Mutating a minibinder against an iron dependent repressor

The target is an iron dependent repressor from the archaeal order Methanomicrobiales, or possibly one domain of it. The site is mostly helical, with a patch of isoleucine and leucine side chains beside a stretch rich in acidic residues. The structures and outcomes that follow come from a structural model, so they are plausible predictions that no experiment has checked.

Target sequence: MRRKTTEEYIEIICLLERQEGRAQTGRIAEAIDVKPPSVTEMLRKLEQEGLIVYESYAGATLTPAGEEMARDLQRRHRTFADLLELLGVEGETAETDACQFEHHVSPETLERLRLFLEFLSESPDGQRCLAAFEEFQRHE

Starting binder, 63 residues long: MKALKLTKRQRKMYKKQYKEVKKLIKESGDPSKEKEFIKKVIKKLPPRLRALFLLFYREKEAQ

The two are predicted to dock like this:
Amino acid sequence: MRRKTTEEYIEIICLLERQEGRAQTGRIAEAIDVKPPSVTEMLRKLEQEGLIVYESYAGATLTPAGEEMARDLQRRHRTFADLLELLGVEGETAETDACQFEHHVSPETLERLRLFLEFLSESPDGQRCLAAFEEFQRHE
Amino acid sequence: MKALKLTKRQRKMYKKQYKEVKKLIKESGDPSKEKEFIKKVIKKLPPRLRALFLLFYREKEAQ
Repeated sequence: MRRKTTEEYIEIICLLERQEGRAQTGRIAEAIDVKPPSVTEMLRKLEQEGLIVYESYAGATLTPAGEEMARDLQRRHRTFADLLELLGVEGETAETDACQFEHHVSPETLERLRLFLEFLSESPDGQRCLAAFEEFQRHE
Repeated sequence: MKALKLTKRQRKMYKKQYKEVKKLIKESGDPSKEKEFIKKVIKKLPPRLRALFLLFYREKEAQ
């Protein structure tokens, strides 16, 4: 089973559970843009892996393992999207590119990027660095 | 049920996409095409962003 596909389902199940109490198959199918039988097949696989609890007429919720995966993905997304926007990437592009990065980053790389984001956004030296970067861009 | 938590960046993006869906409905004169227009507007988004937009759209329509 591919890592990206698993993570996409887990993210969507997390969102739907938070907003609607359970992730219904039809809602998942709409977001993934696949037919409900394909969703049901994937949900059975995710349940076998211990990531969700699934009942065919009630939908899905995350197990503790699934929830931990979802939280990690949310942190990855926030780090990349915020960093890209801080560097001047337009907001929609930052959001869509963050979705690509979040599935392919190692924990070590992510922690260094998170720390660098904190430096750039919250420290005086980081803010001066960003100002210098903006000035640099005007001359390229 | 629960208010959707969006960053400022996400909210700006989804408000724009919501307006585009409403514009398409108005131009067509056919409210029954709402799902078709939603799919058209979000077609190129990754699944996570599609899910967030769909939740945003439902929240907006409920207001």

The binder's first helix meets the target's acidic stretch, from Asp82 to Glu95. Its third helix lies across the target's Ile12, Leu15 and Leu16, and its N-terminal loop rests by the target's Gln19. Each step mutates the running best, which at first is this starting design.

Step 1 changes Arg9 to Thr and Leu55 to Asn, and the design ranks worse. Arg9, in the first helix, forms salt bridges with the target's Asp82, Glu85 and Glu95, whereas the short, neutral threonine only touches Gly91. In the third helix, Asn55 keeps leucine's contact with the target's Gln19 but loses Leu16. Either the lost charge pairing or the lost hydrophobic contact could be responsible.

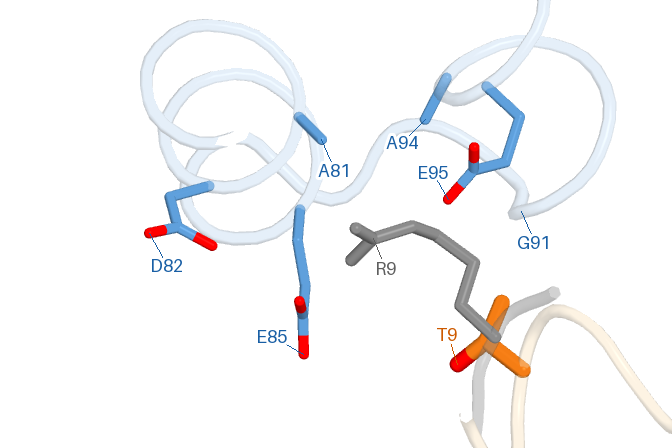
Arg9 to Thr, with the old side chain in gray, the new one in orange and target residues, including Asp82, Glu85 and Glu95, in blue. Here and below, any dashes link polar atoms that lie close in one sampled model; the text follows the consensus of the predictions, so the two can differ.

In step 2, Pro46 to Tyr lowers the predicted affinity. This residue sits in the loop just before the third helix, against the target's Thr96 and Cys99. Tyrosine keeps both neighbors and adds a hydrogen bond to Gln100, while the binder's Arg48 loses contact with Cys99. Proline's rigid backbone may matter more at this turn than the added bond.

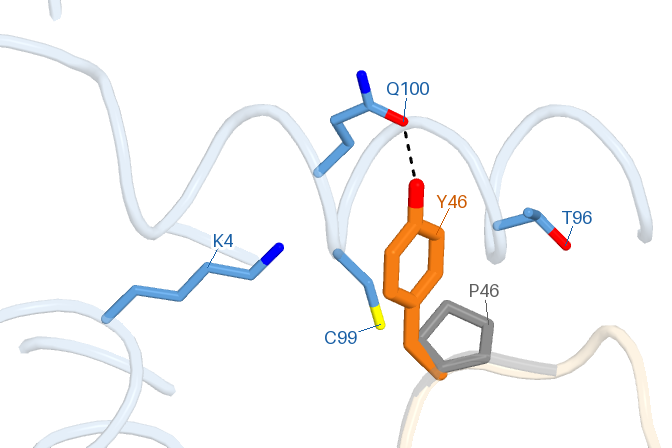
Pro46 to Tyr beside the target's Thr96, Cys99 and Gln100.

Step 3, Met13 to Phe, leaves the ranking about the same. From the first helix, methionine lies against the target's Glu92 and Glu95. The stiffer ring touches only Glu92, and the binder's Gln10 loses its hydrogen bond to Glu95, so these contacts appear to tolerate some change. As with any tie, the running best stays as it is.

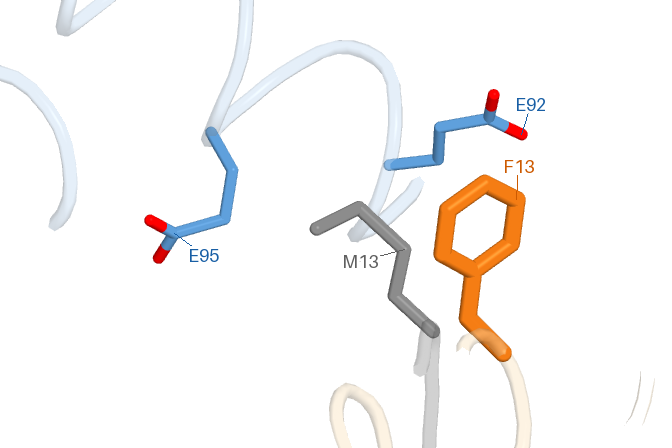
Met13 to Phe with the target's Glu92 and Glu95.

Step 4 takes Pro47 to Ala, with little change in predicted affinity. At the start of the third helix, proline touches the target's Glu8, while alanine touches Ile32 instead. One small contact seems to substitute for the other.

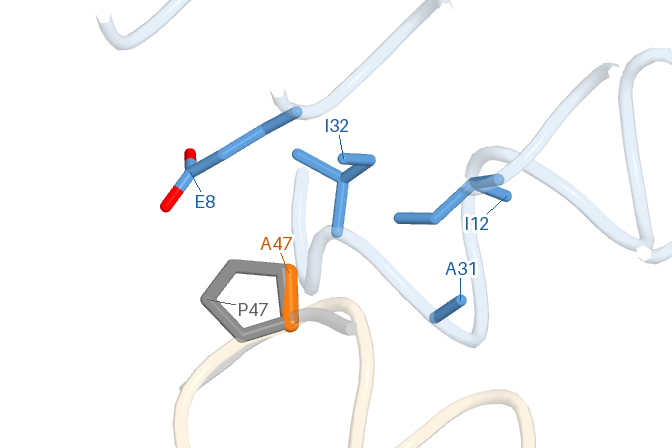
Pro47 to Ala among the target's Glu8, Ile12, Ala31 and Ile32.

Step 5 pairs Ala3 to Gly with Leu55 to Phe, and the result is inferior by the score. Position 3, in the N-terminal loop, only grazes the target either way. Phe55 stays on the target's Gln19 but loses Leu16, and the binder's Ala51 comes away from Ile12. The same losses accompany Asn55 in step 1, which suggests that leucine's shape suits this spot, although neither step tests it alone.

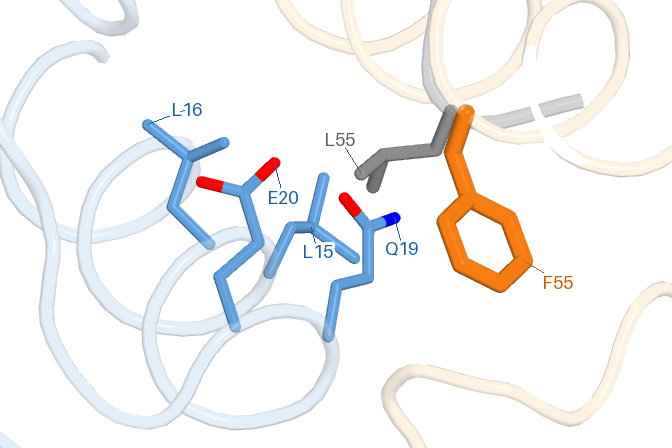
Leu55 to Phe next to the target's Leu15, Leu16, Gln19 and Glu20.

Step 6 combines Arg48 to Ile with Ala51 to Leu, and predicted affinity is higher. Both sit in the third helix. Arg48 forms salt bridges with the target's Glu11 and Glu102 and rests on His77 and Cys99; isoleucine trades these for packing against Glu11, Ile12 and Leu15. Ala51 reaches only the target's Ile12, while the larger leucine also meets Leu15, Leu16 and Ala31.

A few contacts nearby disappear, including a hydrogen bond from the binder's Arg50 to the backbone of the target's Ile32. Covering the hydrophobic patch probably outweighs the losses, since burying nonpolar surface is favorable and exposed salt bridges must compete with water. This step cannot divide the credit, and both mutations enter the running best.

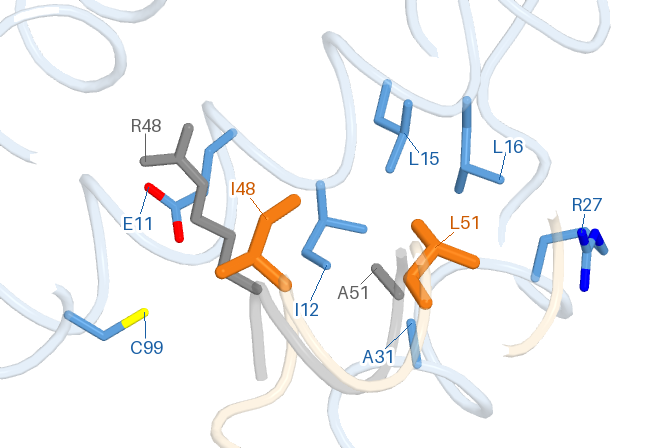
Arg48 to Ile and Ala51 to Leu, with target residues including Glu11, Ile12, Leu15, Leu16 and Ala31.

With Leu52 to Gln, step 7 ranks better. Leucine at this third-helix position lies against the target's Leu15, which glutamine hardly reaches. Elsewhere, the binder's Lys2 gains a backbone hydrogen bond to the target's Gln19. A polar side chain may be more comfortable at the edge of the patch, but the contacts do not clearly explain the gain. Gln52 is carried forward with Ile48 and Leu51.

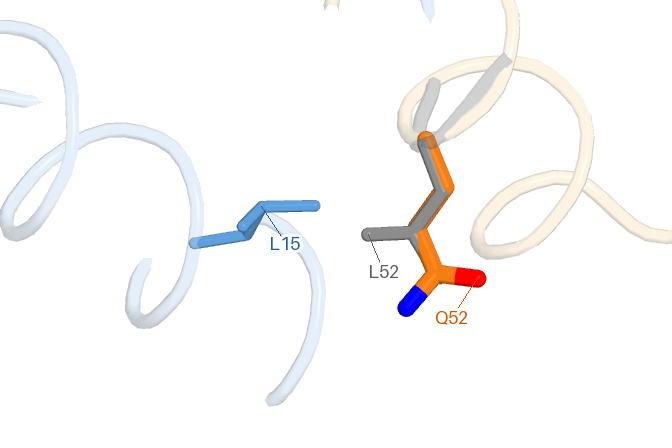
Leu52 to Gln beside the target's Leu15.

Step 8 shortens Leu51 to Val, and predicted affinity drops. Valine touches the same target residues, Ile12, Leu15, Leu16 and Ala31, so no lost partner accounts for the result. It may fill the space less snugly, and its branching close to the backbone is less favorable in a helix. Because this mutation comes alone, it shows that the choice of side chain at 51 matters in its own right.

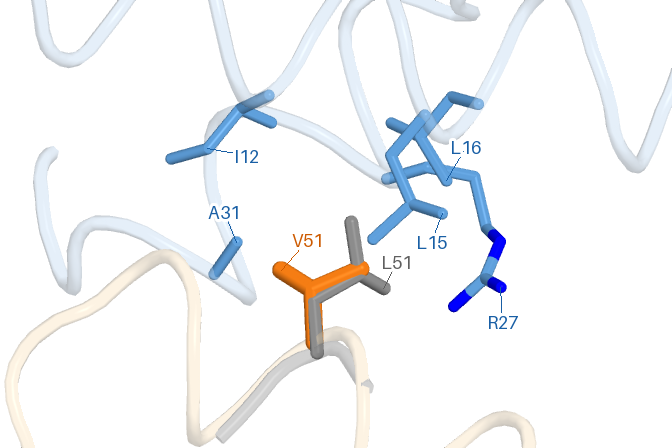
Leu51 to Val amid the target's Ile12, Leu15, Leu16 and Ala31.

Step 9, Met1 to Glu together with Arg9 to His, ranks worse. The first residue only skims the target's Gln19 before and after. Histidine at 9 still touches the target's Glu85 and Gly91, but it is shorter than arginine and mostly uncharged, and the salt bridges vanish. Read with step 1, this points to a need for a long, positive side chain here, though both steps carry a second mutation.

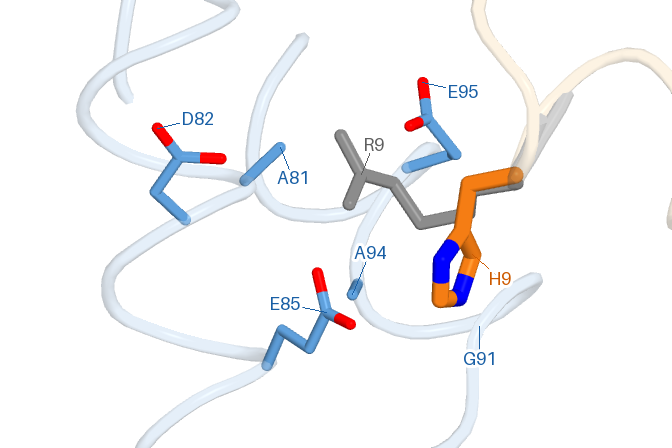
Arg9 to His facing the target's Asp82, Glu85, Gly91 and Glu95.

Step 10 changes Ile48 to Arg and Arg50 to Trp, and predicted affinity is far lower. Arginine at 48 recovers its salt bridges to the target's Glu11 and Glu102 and hydrogen bonds to His77, but it leaves Ile12 and Leu15. Further along the helix, tryptophan loses Arg50's hydrogen bond to the backbone of the target's Ala31 and makes only glancing contact with Glu30 and Ala31. Both mutations may contribute, and the restored salt bridges do not rescue the pair.

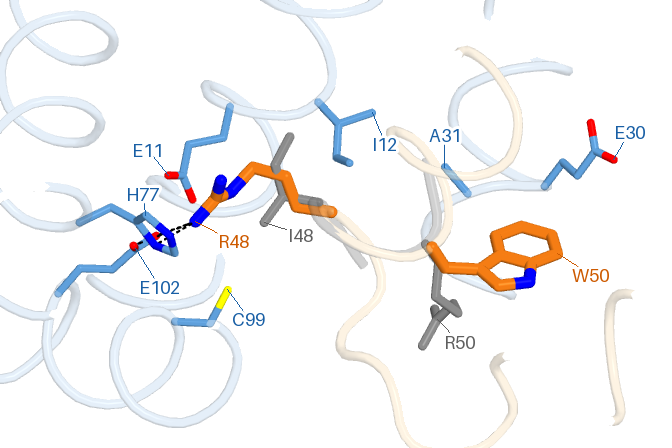
Ile48 to Arg and Arg50 to Trp, with target residues including Glu11, Ala31, His77 and Glu102.

In step 11, Ala3 to Glu comes out about level by the score. Alanine only brushes the target's Gln19, while the glutamate makes a backbone hydrogen bond to it. Such a bond in a loop at the end of the chain may be too easily replaced by water to add much.

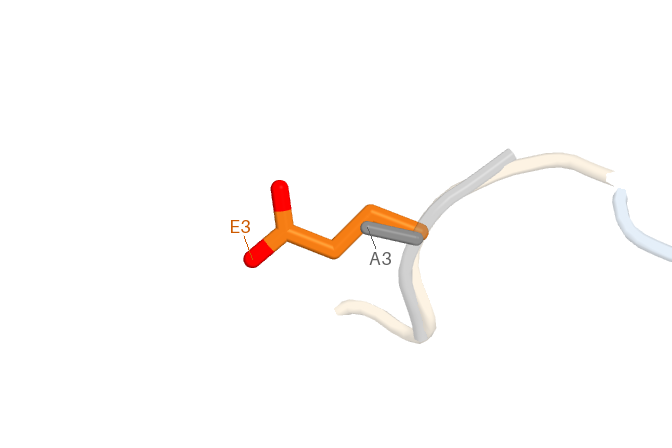
Ala3 to Glu, with no target residue close enough to draw.

Step 12 tries Lys2 to Pro alongside Ala3 to Glu, and the ranking hardly moves. Proline rests against the target's Gln19 in place of lysine's backbone hydrogen bond, and this time Glu3 only grazes Gln19. Losing that bond at no evident cost makes it a doubtful explanation for step 7.

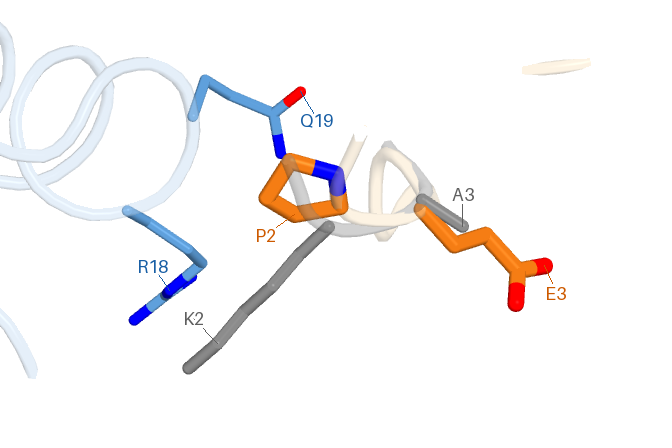
Lys2 to Pro and Ala3 to Glu near the target's Arg18 and Gln19.

Step 13 reverses two charges, Lys8 to Glu and Lys40 to Glu, and predicted affinity is essentially unchanged. These positions, in the first and second helices, have no lasting contact with the target in either form. Even against an acidic site, the placement of positive charge seems to count for more than its total.

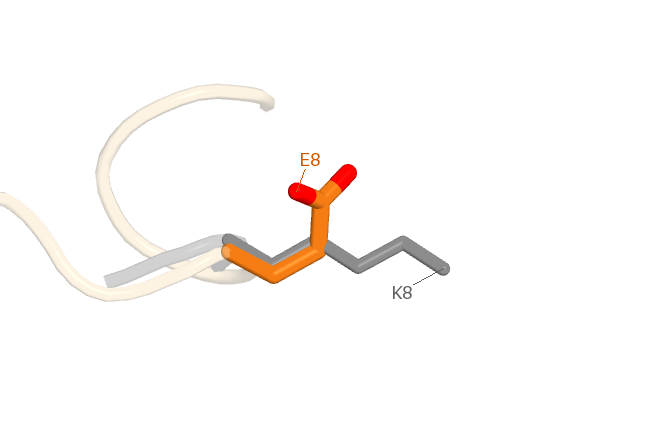
Lys8 to Glu, with no target residue within drawing range.

Step 14, Leu4 to Glu, is inferior by the score. Leucine in the N-terminal loop lies against the target's Gln19. Glutamate instead forms a salt bridge with the target's Arg18, and the binder's Lys2 loses its backbone hydrogen bond. Since that bond looks dispensable in step 12, the loss of leucine's packing is the likelier cause.

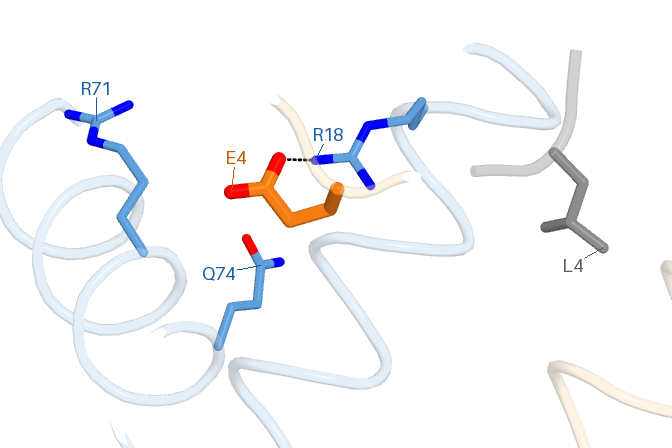
Leu4 to Glu, with the old binder laid onto the new pose and the target's Arg18, Arg71 and Gln74 drawn.

For step 15, Ala3 to Leu ranks about the same. Both residues make only faint contact with the target's Gln19, so the added hydrophobic bulk apparently finds nothing to cover.

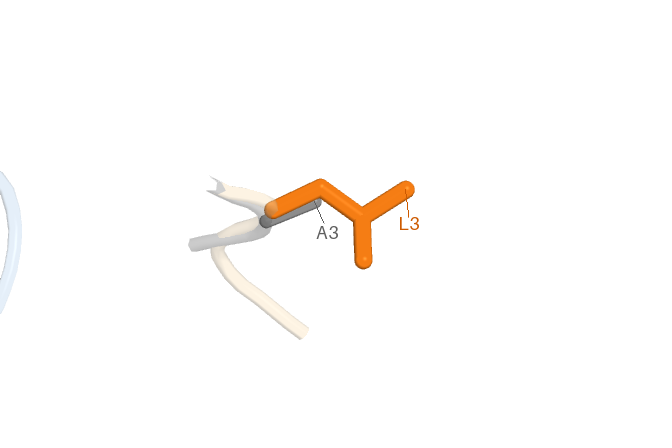
Ala3 to Leu, with no target residue near enough to appear.

Step 16 swaps Ile48 to Leu, and predicted affinity holds steady. Leucine keeps the contacts with the target's Glu11 and Ile12 and lets go of Leu15. Position 48 seems to accept either aliphatic shape, and isoleucine stays.

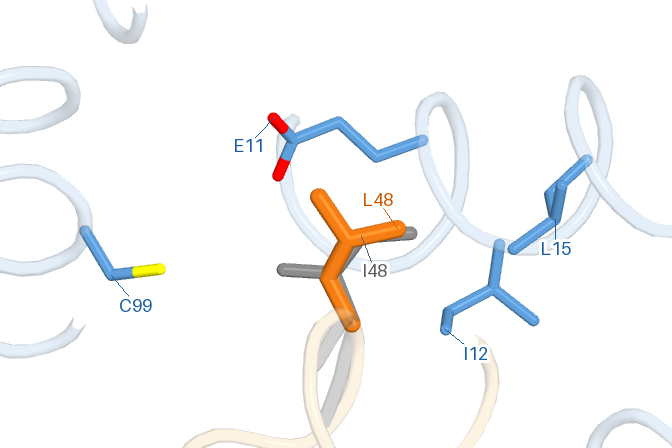
Ile48 to Leu beside the target's Glu11, Ile12, Leu15 and Cys99.

The best design overall is the one from step 7, carrying Arg48 to Ile, Ala51 to Leu and Leu52 to Gln. It ranks far better than the start, and its interface is predicted with confidence.

Final binder: MKALKLTKRQRKMYKKQYKEVKKLIKESGDPSKEKEFIKKVIKKLPPILRLQFLLFYREKEAQ

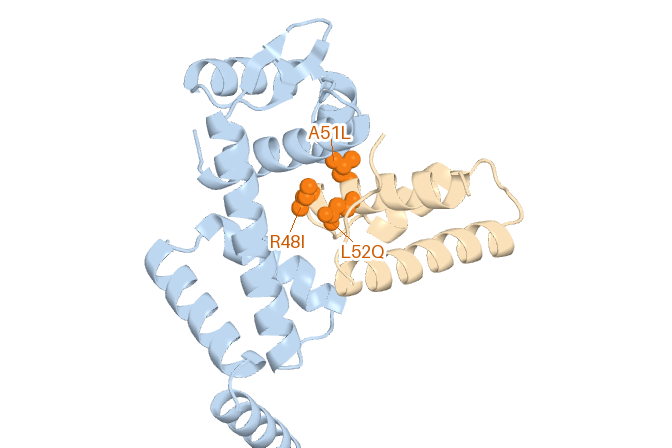
The whole final complex, with the target in pale blue, the binder in pale orange and the side chains that differ from the start as orange spheres.

Against this target, the predictions favor a helix that covers Ile12, Leu15 and Leu16 with aliphatic side chains. On the binder, that means isoleucine or leucine at 48, leucine in preference to valine at 51 and probably leucine at 55, with polar glutamine alongside at 52. They also favor Pro46 leading into that helix and Leu4 against the target's Gln19. On the weaker evidence of paired mutations, they favor Arg9 reaching into the target's Asp82, Glu85 and Glu95, and Arg50 bonding to the backbone of its Ala31.

The replacements tried at binder positions 2, 8, 13, 40 and 47 make little predicted difference, as do glutamate and leucine at 3. What the predictions discourage is shortening or neutralizing the side chain at 9, and giving up a well-seated nonpolar residue for a salt bridge or hydrogen bond: designs that make this trade at 4, 46 or 48 all rank worse.